The target is small nuclear ribonucleoprotein Sm D2: MSTDPKIQELLTKPRNELTEYEIAQLEEHEFSAGPLSILQTAVRSHTQVLISIRNNRKLLARVKAFDRHCNMVLENVKEMWTETPRLANGKKGRPVNKDRFISKMFLRGDSVILVLLS

The starting antibody Fv, with heavy (H:) and light (L:) chains each numbered sequentially: VH: QVQLVQSGAEVKKPGSSVKVSCKASGGTLEYSSVHWVRQAPGQGLEWIGRILVLIDMANYNQKFKGRATITADKSTSTAYMELSSLRSEDTAVYYCARMNPLYYLGFDYWGQGTLVTVSS VL: QIQLTQSPSSLSASVGDRVTITCSASSSVYLLYWYQQKPGKAPKAWIYYGSNLQSGVPSRFSGSGSGTDYTLTISSLQPEDFATYYCQQYKDGYATFGGGTKVEIK

This is the structural model for those sequences.
């Protein structure tokens, strides 16, 4: 697909030659046309996303904001995980699904494994 | 290429239940939201519900809550929709469809449809 | 539950005509889609995010609108465009379809 001619022109300039406005235009293009568009769509649509993070935890949350490194400000987070308790005889019991609510959190992008549509 | 293959047509009596299957081939359902949509003869599309397979979370159209049950089996890449207390108005073609997981591009893959006929 | 009202429910038109179909939502939506369905077939994804054409959709099709009011336009109707068109919204794991607009040959 063709890219807006204005964006093409801006991509030819060194970053230190761009105005604050031009940087904002490039960021808007990156977040609407690139792989981060799933997050931009989630922010704009107020749609929950499912985020798999380290330690086998999953977050069902609204994305308030994000950056190019997938650092995120999340709201109304349902954190979900599974625990396998040890029985008195030392054997593993049945897995138990756990969750907790977090009203707002910052998530470091390097903790993100994957992001799915909810 | 992912294909969604549904179970065959069924004829049911009022008051009974039907369970329609939807198997993915050429891919997995684990990271997918699988939706069920029906269409009565000569009528429009009606959304029944969906399952977000990874966390086994289902959402239902309020019209079908209490009668519809949507489940999935990750190991066989198969989703199921069960509708209980069938009535003649439930006669329809039942489709499964996948929402595109990356870009919100709509229902990009549809099953072939399963005709369920409810008659006495 | 967000309701979608399509208008008209049906229309008759000739090849070459400009056709406009509307979809009105009971509350603001962002993820708005259009589907084309021919008899005996599953629907096909046609337009996403209100205005973006799916791959393979002819350029005579366009979508516009935002918030609660969306339109699908065919600039010059062709024989293969006679079908039923549905709008659909998606929010927080819930979807709704409009009632459909049947486009028939005059």
């Amino acid at each position: 697909m063709s890219t807006d001619p204005k964006i093409q022109e801006l991509l030819t300039k060194p970053r230190n030659e761009l105005t604050e406005y031009e940087i904002a235009q490039l960021e808007e293009h990156e977040f609407s046309a690139g792989p981060l568009s799933i997050l931009q769509t989630a922010v704009r649509s107020h749609t929950q996303v499912l985020i798999s993070i380290r330690n086998n935890r999953k977050l069902l949350a609204r994305v308030k904001a994000f950056d190019r490194h997938c650092n995120m400000v999340l709201e109304n987070v349902k954190e979900m995980w599974t625990e396998t308790p040890r029985l008195a005889n030392g054997k593993k019991g049945r897995p138990v699904n756990k969750d907790r609510f977090i009203s707002k959190m910052f998530l470091r992008g390097d903790s993100v494994i994957l992001v799915l549509l909810s | 290429q992912v294909q969604l293959v549904q179970s065959g047509a069924e004829v049911k009596k009022p008051g009974s239940s039907v369970k329609v299957s939807c198997k993915a081939s050429g891919g997995t359902l684990e990271y997918s939201s699988v939706h069920w949509v029906r269409q009565a003869p000569g009528q429009g599309l009606e959304w029944i519900g969906r399952i977000l397979v990874l966390i086994d979370m289902a959402n239902y159209n309020q019209k079908f809550k209490g009668r519809a049950t949507i489940t999935a089996d990750k190991s066989t890449s198969t989703a199921y929709m069960e509708l209980s207390s069938l009535r003649s108005e439930d006669t329809a073609v039942y489709y499964c469809a996948r929402m595109n997981p990356l870009y919100y591009l709509g229902f990009d893959y549809w099953g072939q449809g399963t005709l369920v006929t409810v008659s006495s | 539950q967000i309701q979608l009202t399509q208008s008209p429910s049906s229309l008759s038109a000739s090849v070459g005509d400009r056709v406009t179909i509307t979809c009105s939502a009971s509350s603001s939506v962002y993820l708005l889609y259009w589907y084309q369905q021919k008899p005996g077939k599953a629907p096909k994804a046609w337009i996403y995010y209100g205005s973006n054409l799916q791959s393979g959709v002819p350029s005579r099709f366009s979508g516009s609108g935002s918030g609660t009011d969306y339109t699908l336009t065919i600039s010059s109707l062709q024989p293969e465009d006679f079908a039923t068109y549905y709008c659909q919204q998606y929010k927080d794991g819930y979807a709704t379809f409009g009632g459909g607009t049947k486009v028939e040959i005059k």

All structures and binding effects here are computed, and would need confirming by experiment.

Q: Is the H:L52M, H:Y104A variant going to bind the target worse than the starting design?

A: No, it is predicted to bind better, and it becomes the template, the design that receives further mutations. In CDR-H2, methionine keeps leucine's contact with target L50 and also reaches L116 and S118. In CDR-H3, alanine gives up tyrosine's packing on target T41 and only grazes L117. H:R50 also gains a hydrogen bond to target S118. Methionine's reach may help, but neither mutation can be credited alone.

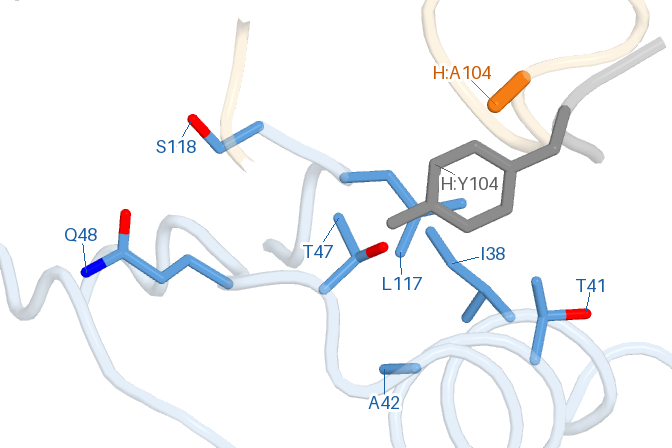
H:Y104A near target T41 and L117, with the old side chain gray, the new one orange and target residues blue. Dashes in these pictures mark polar contacts in a single prediction; the discussion ignores those that don't recur across predictions.

Q: Does the H:P101G variant lose or gain affinity relative to the template?

A: It gains predicted affinity and becomes the template. This CDR-H3 proline only brushes target L116 and L117, whereas glycine forms a backbone-to-backbone hydrogen bond with L117, and neighboring H:L102 settles against target L116. Proline's rigid ring and missing amide hydrogen probably obstruct that pairing.

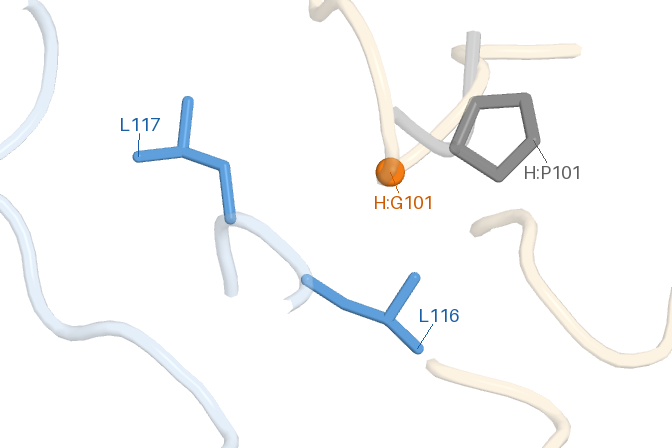
H:P101G beside target L116 and L117.

Q: What does H:I55E do to binding?

A: It greatly weakens predicted binding, so the template stays. The CDR-H2 isoleucine rests against target L50 and K58, while glutamate cannot be placed reliably. Burying a charge beside leucine is a plausible cost, even with lysine nearby.

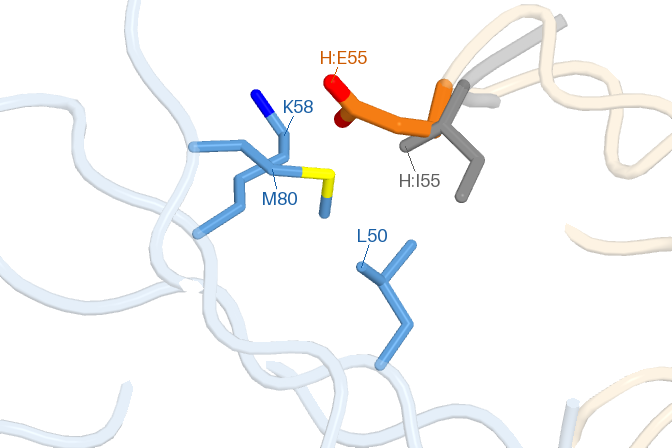
H:I55E with target L50, K58 and M80.

Q: If H:Y103I and L:Y30R go into the binder, is the complex more or less stable?

A: About equally stable in the model, and neither is kept. Both residues at H:103 only skim target I38. In CDR-L1, arginine still lies against target S45 but trades packing on R44 for a hydrogen bond to its backbone. New contacts from L:D92 to target Q48 and L:G93 to target S118 bring no clear net benefit.

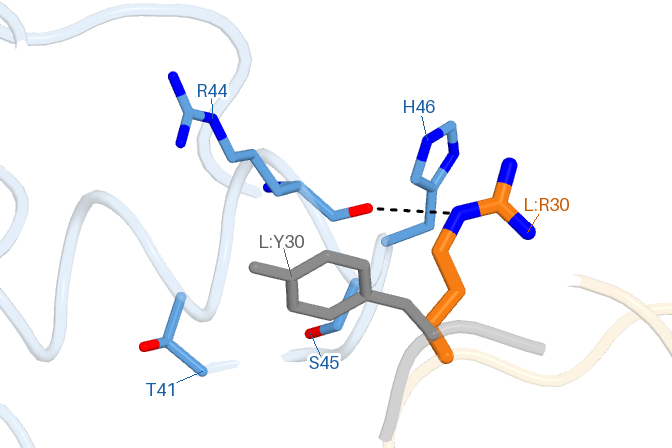
L:Y30R near target R44 and S45.

Q: Would swapping the template for the L:Y49S, L:D92Y variant improve the binder?

A: No, it is a predicted setback. Serine in CDR-L2 loses tyrosine's contact with target T41. In CDR-L3, aspartate's salt bridge to target R62 and hydrogen bond to the Q48 backbone give way to tyrosine packing on target H46. Losing those polar links is a likely cost, though the two mutations are not separated here.

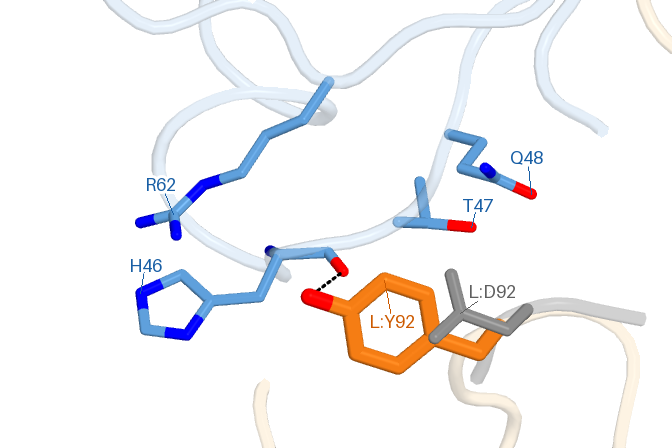
L:D92Y with target H46, Q48 and R62.

Q: Is the H:M52T variant going to bind the target worse?

A: Yes, it is predicted to bind worse, and methionine stays. Methionine spans target L50, L116 and S118, while threonine hardly reaches L50 and S118. It seems too short and polar for this largely hydrophobic patch.

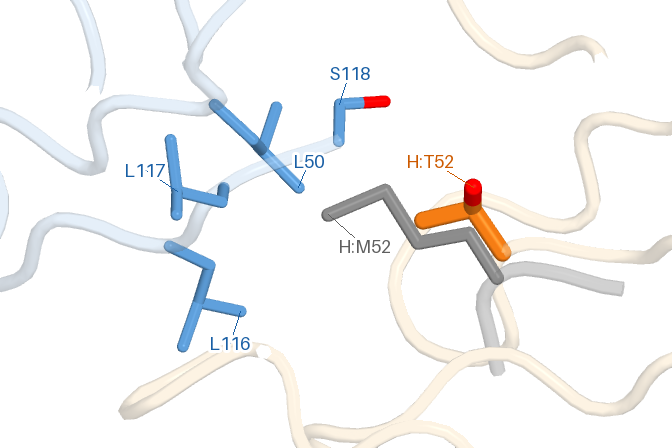
H:M52T with target L50, L116 and S118.

Q: Does the H:G101R variant lose or gain affinity?

A: It loses predicted affinity, so glycine stays. Arginine preserves the backbone pairing with target L117, packs against L116 and L117, and adds hydrogen bonds to the L117 and S118 backbones. These contacts do not explain the loss, though placing a charge among leucines may be costly.

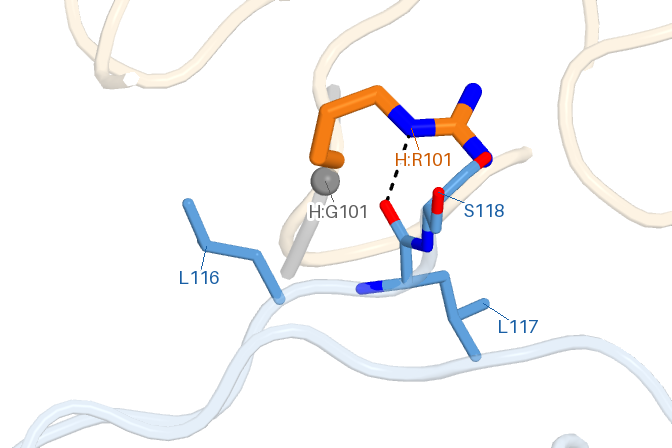
H:G101R beside target L116, L117 and S118.

Q: What do H:L54W and L:Y90K together do to binding?

A: They sharply weaken modelled binding and are dropped. Tryptophan in CDR-H2 keeps leucine's contacts with target L50 and K58 and adds S52, L114 and L116, while H:L102 loses target L116. Lysine in CDR-L3 retains tyrosine's packing and hydrogen bond at target S118. Crowding by the large ring or burial of the new charge could be responsible.

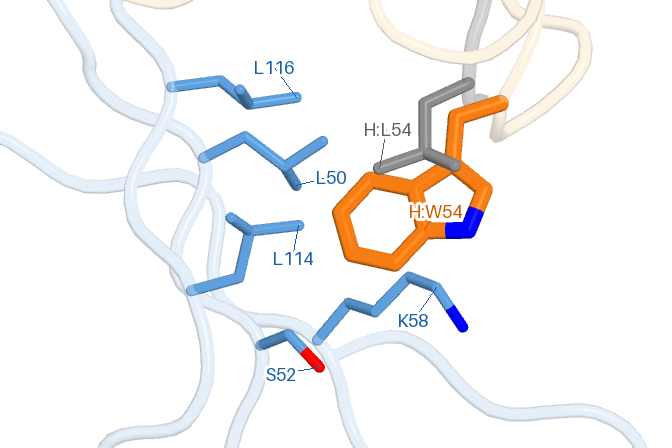
H:L54W among target L50, S52, K58, L114 and L116.

Q: With H:M52Q and H:A104M in the binder, is the complex more or less stable?

A: Less stable, by prediction, so the template stands. Glutamine keeps only target L50 of the three residues H:M52 touches, and H:L102 loses target L116. Methionine at H:104 simply meets target L117, as alanine does in the template. Together with the threonine result, this suggests that H:52 needs hydrophobic character as well as length, although H:A104M may share the blame.

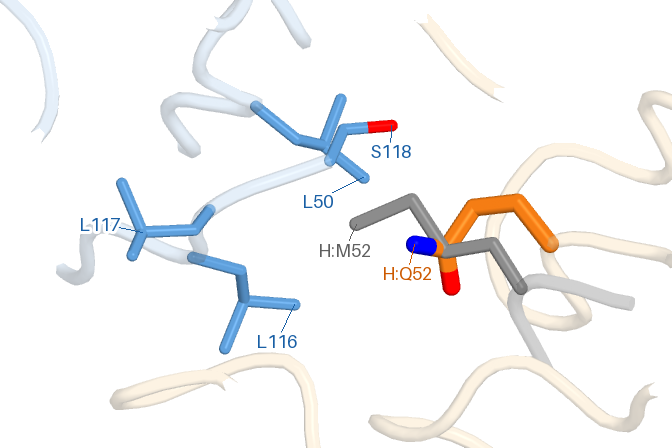
H:M52Q with target L50, L116 and S118.

Q: Would replacing the template with the H:R50Y variant improve the binder?

A: No, the computed setback is large. This CDR-H2 arginine hydrogen-bonds to target S118, which tyrosine scarcely touches. Contacts from H:L102 to target L116 and L:Y49 to target T41 also disappear. Arginine's long, positively charged side chain appears well suited to this polar end of the target sequence.

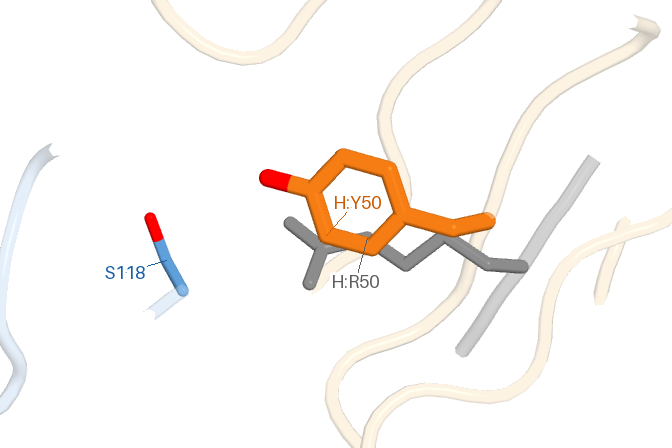
H:R50Y beside target S118.

Q: Is the H:G101L, H:A104S variant going to bind the target worse?

A: No, it is expected to bind about equally, and the template is unchanged. Leucine keeps the backbone bond to target L117 and packs against L116 and L117, while serine retains alanine's L117 contact. L:K91 gains target T47, but H:R50 loses its bond to target S118 and H:L54 leaves target L50. Gains and losses may cancel, and glycine is apparently not essential at H:101.

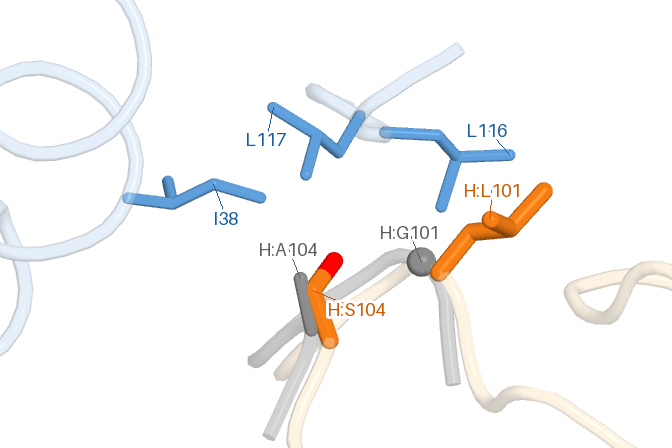
H:G101L and H:A104S with target I38, L116 and L117.

Q: Does the H:Y31W, L:Y49S variant lose or gain affinity relative to the template?

A: Neither, according to the prediction, and it is not carried forward. Either aromatic residue in CDR-H1 covers target L114 and L116. Serine again loses target T41, which L:L31 picks up, and H:A104 slips off target L117. That L:Y49S is tolerated here points toward L:D92Y as the cause of their joint setback.

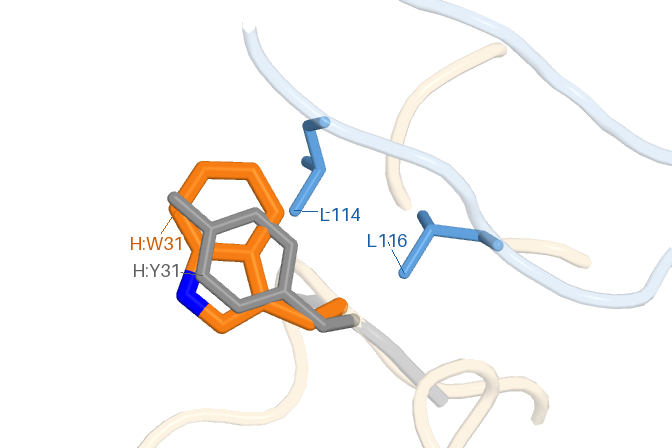
H:Y31W beside target L114 and L116.

Q: What do H:R50S and H:I55M do to binding?

A: They weaken predicted binding, and neither is kept. Serine loses arginine's hydrogen bond to target S118. Methionine keeps isoleucine's contacts with target L50 and K58 and adds M80, while H:L54 loses target K58. The missing arginine is a likely cause, as with H:R50Y, but methionine may contribute.

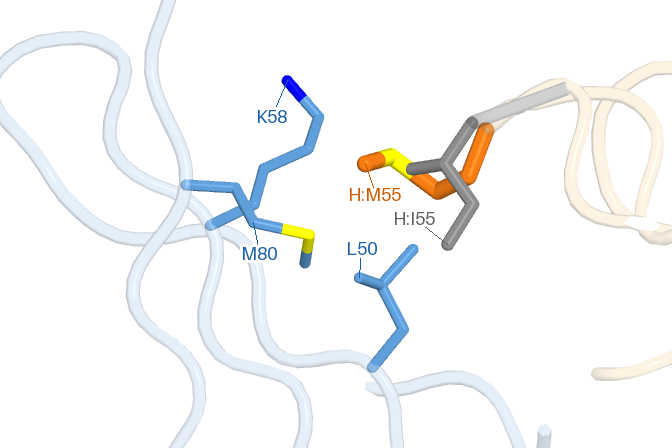
H:I55M with target L50, K58 and M80.

Q: If H:Y103N and L:Y90Q go into the binder, is the complex more or less stable?

A: More stable in the model, and this variant becomes the template. H:103 exchanges a glancing contact with target I38 for one with L117. Glutamine at L:90 keeps the hydrogen bond to the target S118 backbone without tyrosine's packing, and H:L54 gains target L116. Removing two bulky rings may let the loops settle, but the contacts do not show which mutation matters.

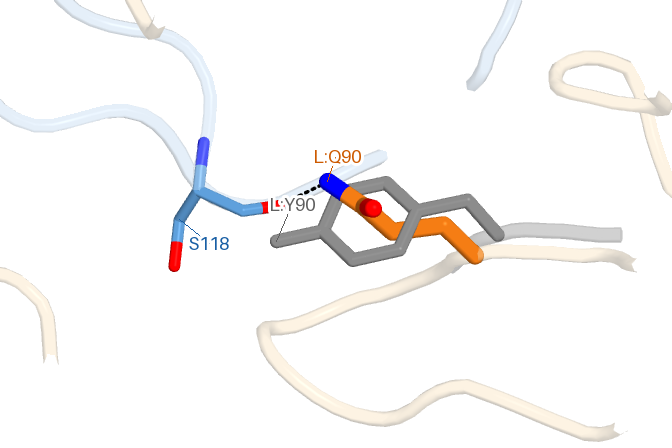
L:Y90Q beside target S118.

Q: Would swapping the template for the H:I55L, H:M99Q variant improve the binder?

A: No, it is a large predicted setback. Leucine keeps target L50 but exchanges K58 and L60 for M80, and H:L54 loses target L116. Neither residue at H:99, in CDR-H3, makes lasting contact with the target. Isoleucine's shape may matter, or H:M99 may support the loops from within.

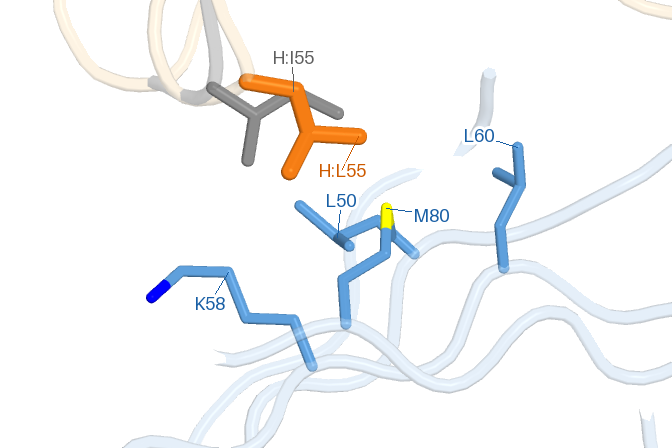
H:I55L with target L50, K58, L60 and M80.

The best design carries H:L52M, H:P101G, H:Y103N, H:Y104A and L:Y90Q. It is predicted to bind far better than the start, with moderate confidence in the modelled interface.

Its sequence is: VH: QVQLVQSGAEVKKPGSSVKVSCKASGGTLEYSSVHWVRQAPGQGLEWIGRIMVLIDMANYNQKFKGRATITADKSTSTAYMELSSLRSEDTAVYYCARMNGLNALGFDYWGQGTLVTVSS VL: QIQLTQSPSSLSASVGDRVTITCSASSSVYLLYWYQQKPGKAPKAWIYYGSNLQSGVPSRFSGSGSGTDYTLTISSLQPEDFATYYCQQQKDGYATFGGGTKVEIK

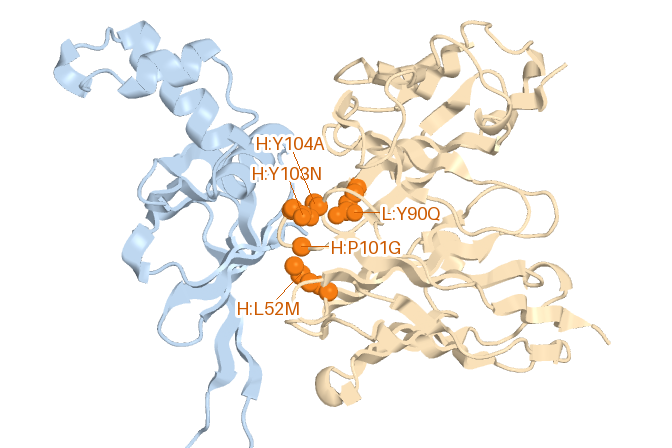
The whole final complex, with the target pale blue, the binder pale orange and side chains that differ from the start as orange spheres.

The predictions favor hydrophobic cover for the target's strand residues L50, L60, L114 and L116: methionine at H:52, isoleucine at H:55 and an aromatic ring at H:31, alongside H:L54, H:M57 and H:L102. They also favor specific polar links: an uncharged residue at H:101 whose backbone can pair with target L117, arginine at H:50 for target S118, and probably aspartate at L:92 for target R62 and Q48. A small residue at H:104, asparagine at H:103 and glutamine at L:90 fare well, though only paired mutations support them.

The predictions disfavor proline or arginine at H:101, glutamate at H:55, polar residues at H:52 and loss of H:R50, as well as the pairs H:L54W with L:Y90K and H:I55L with H:M99Q. Extra contacts from a larger side chain do not by themselves mean better predicted binding to this target.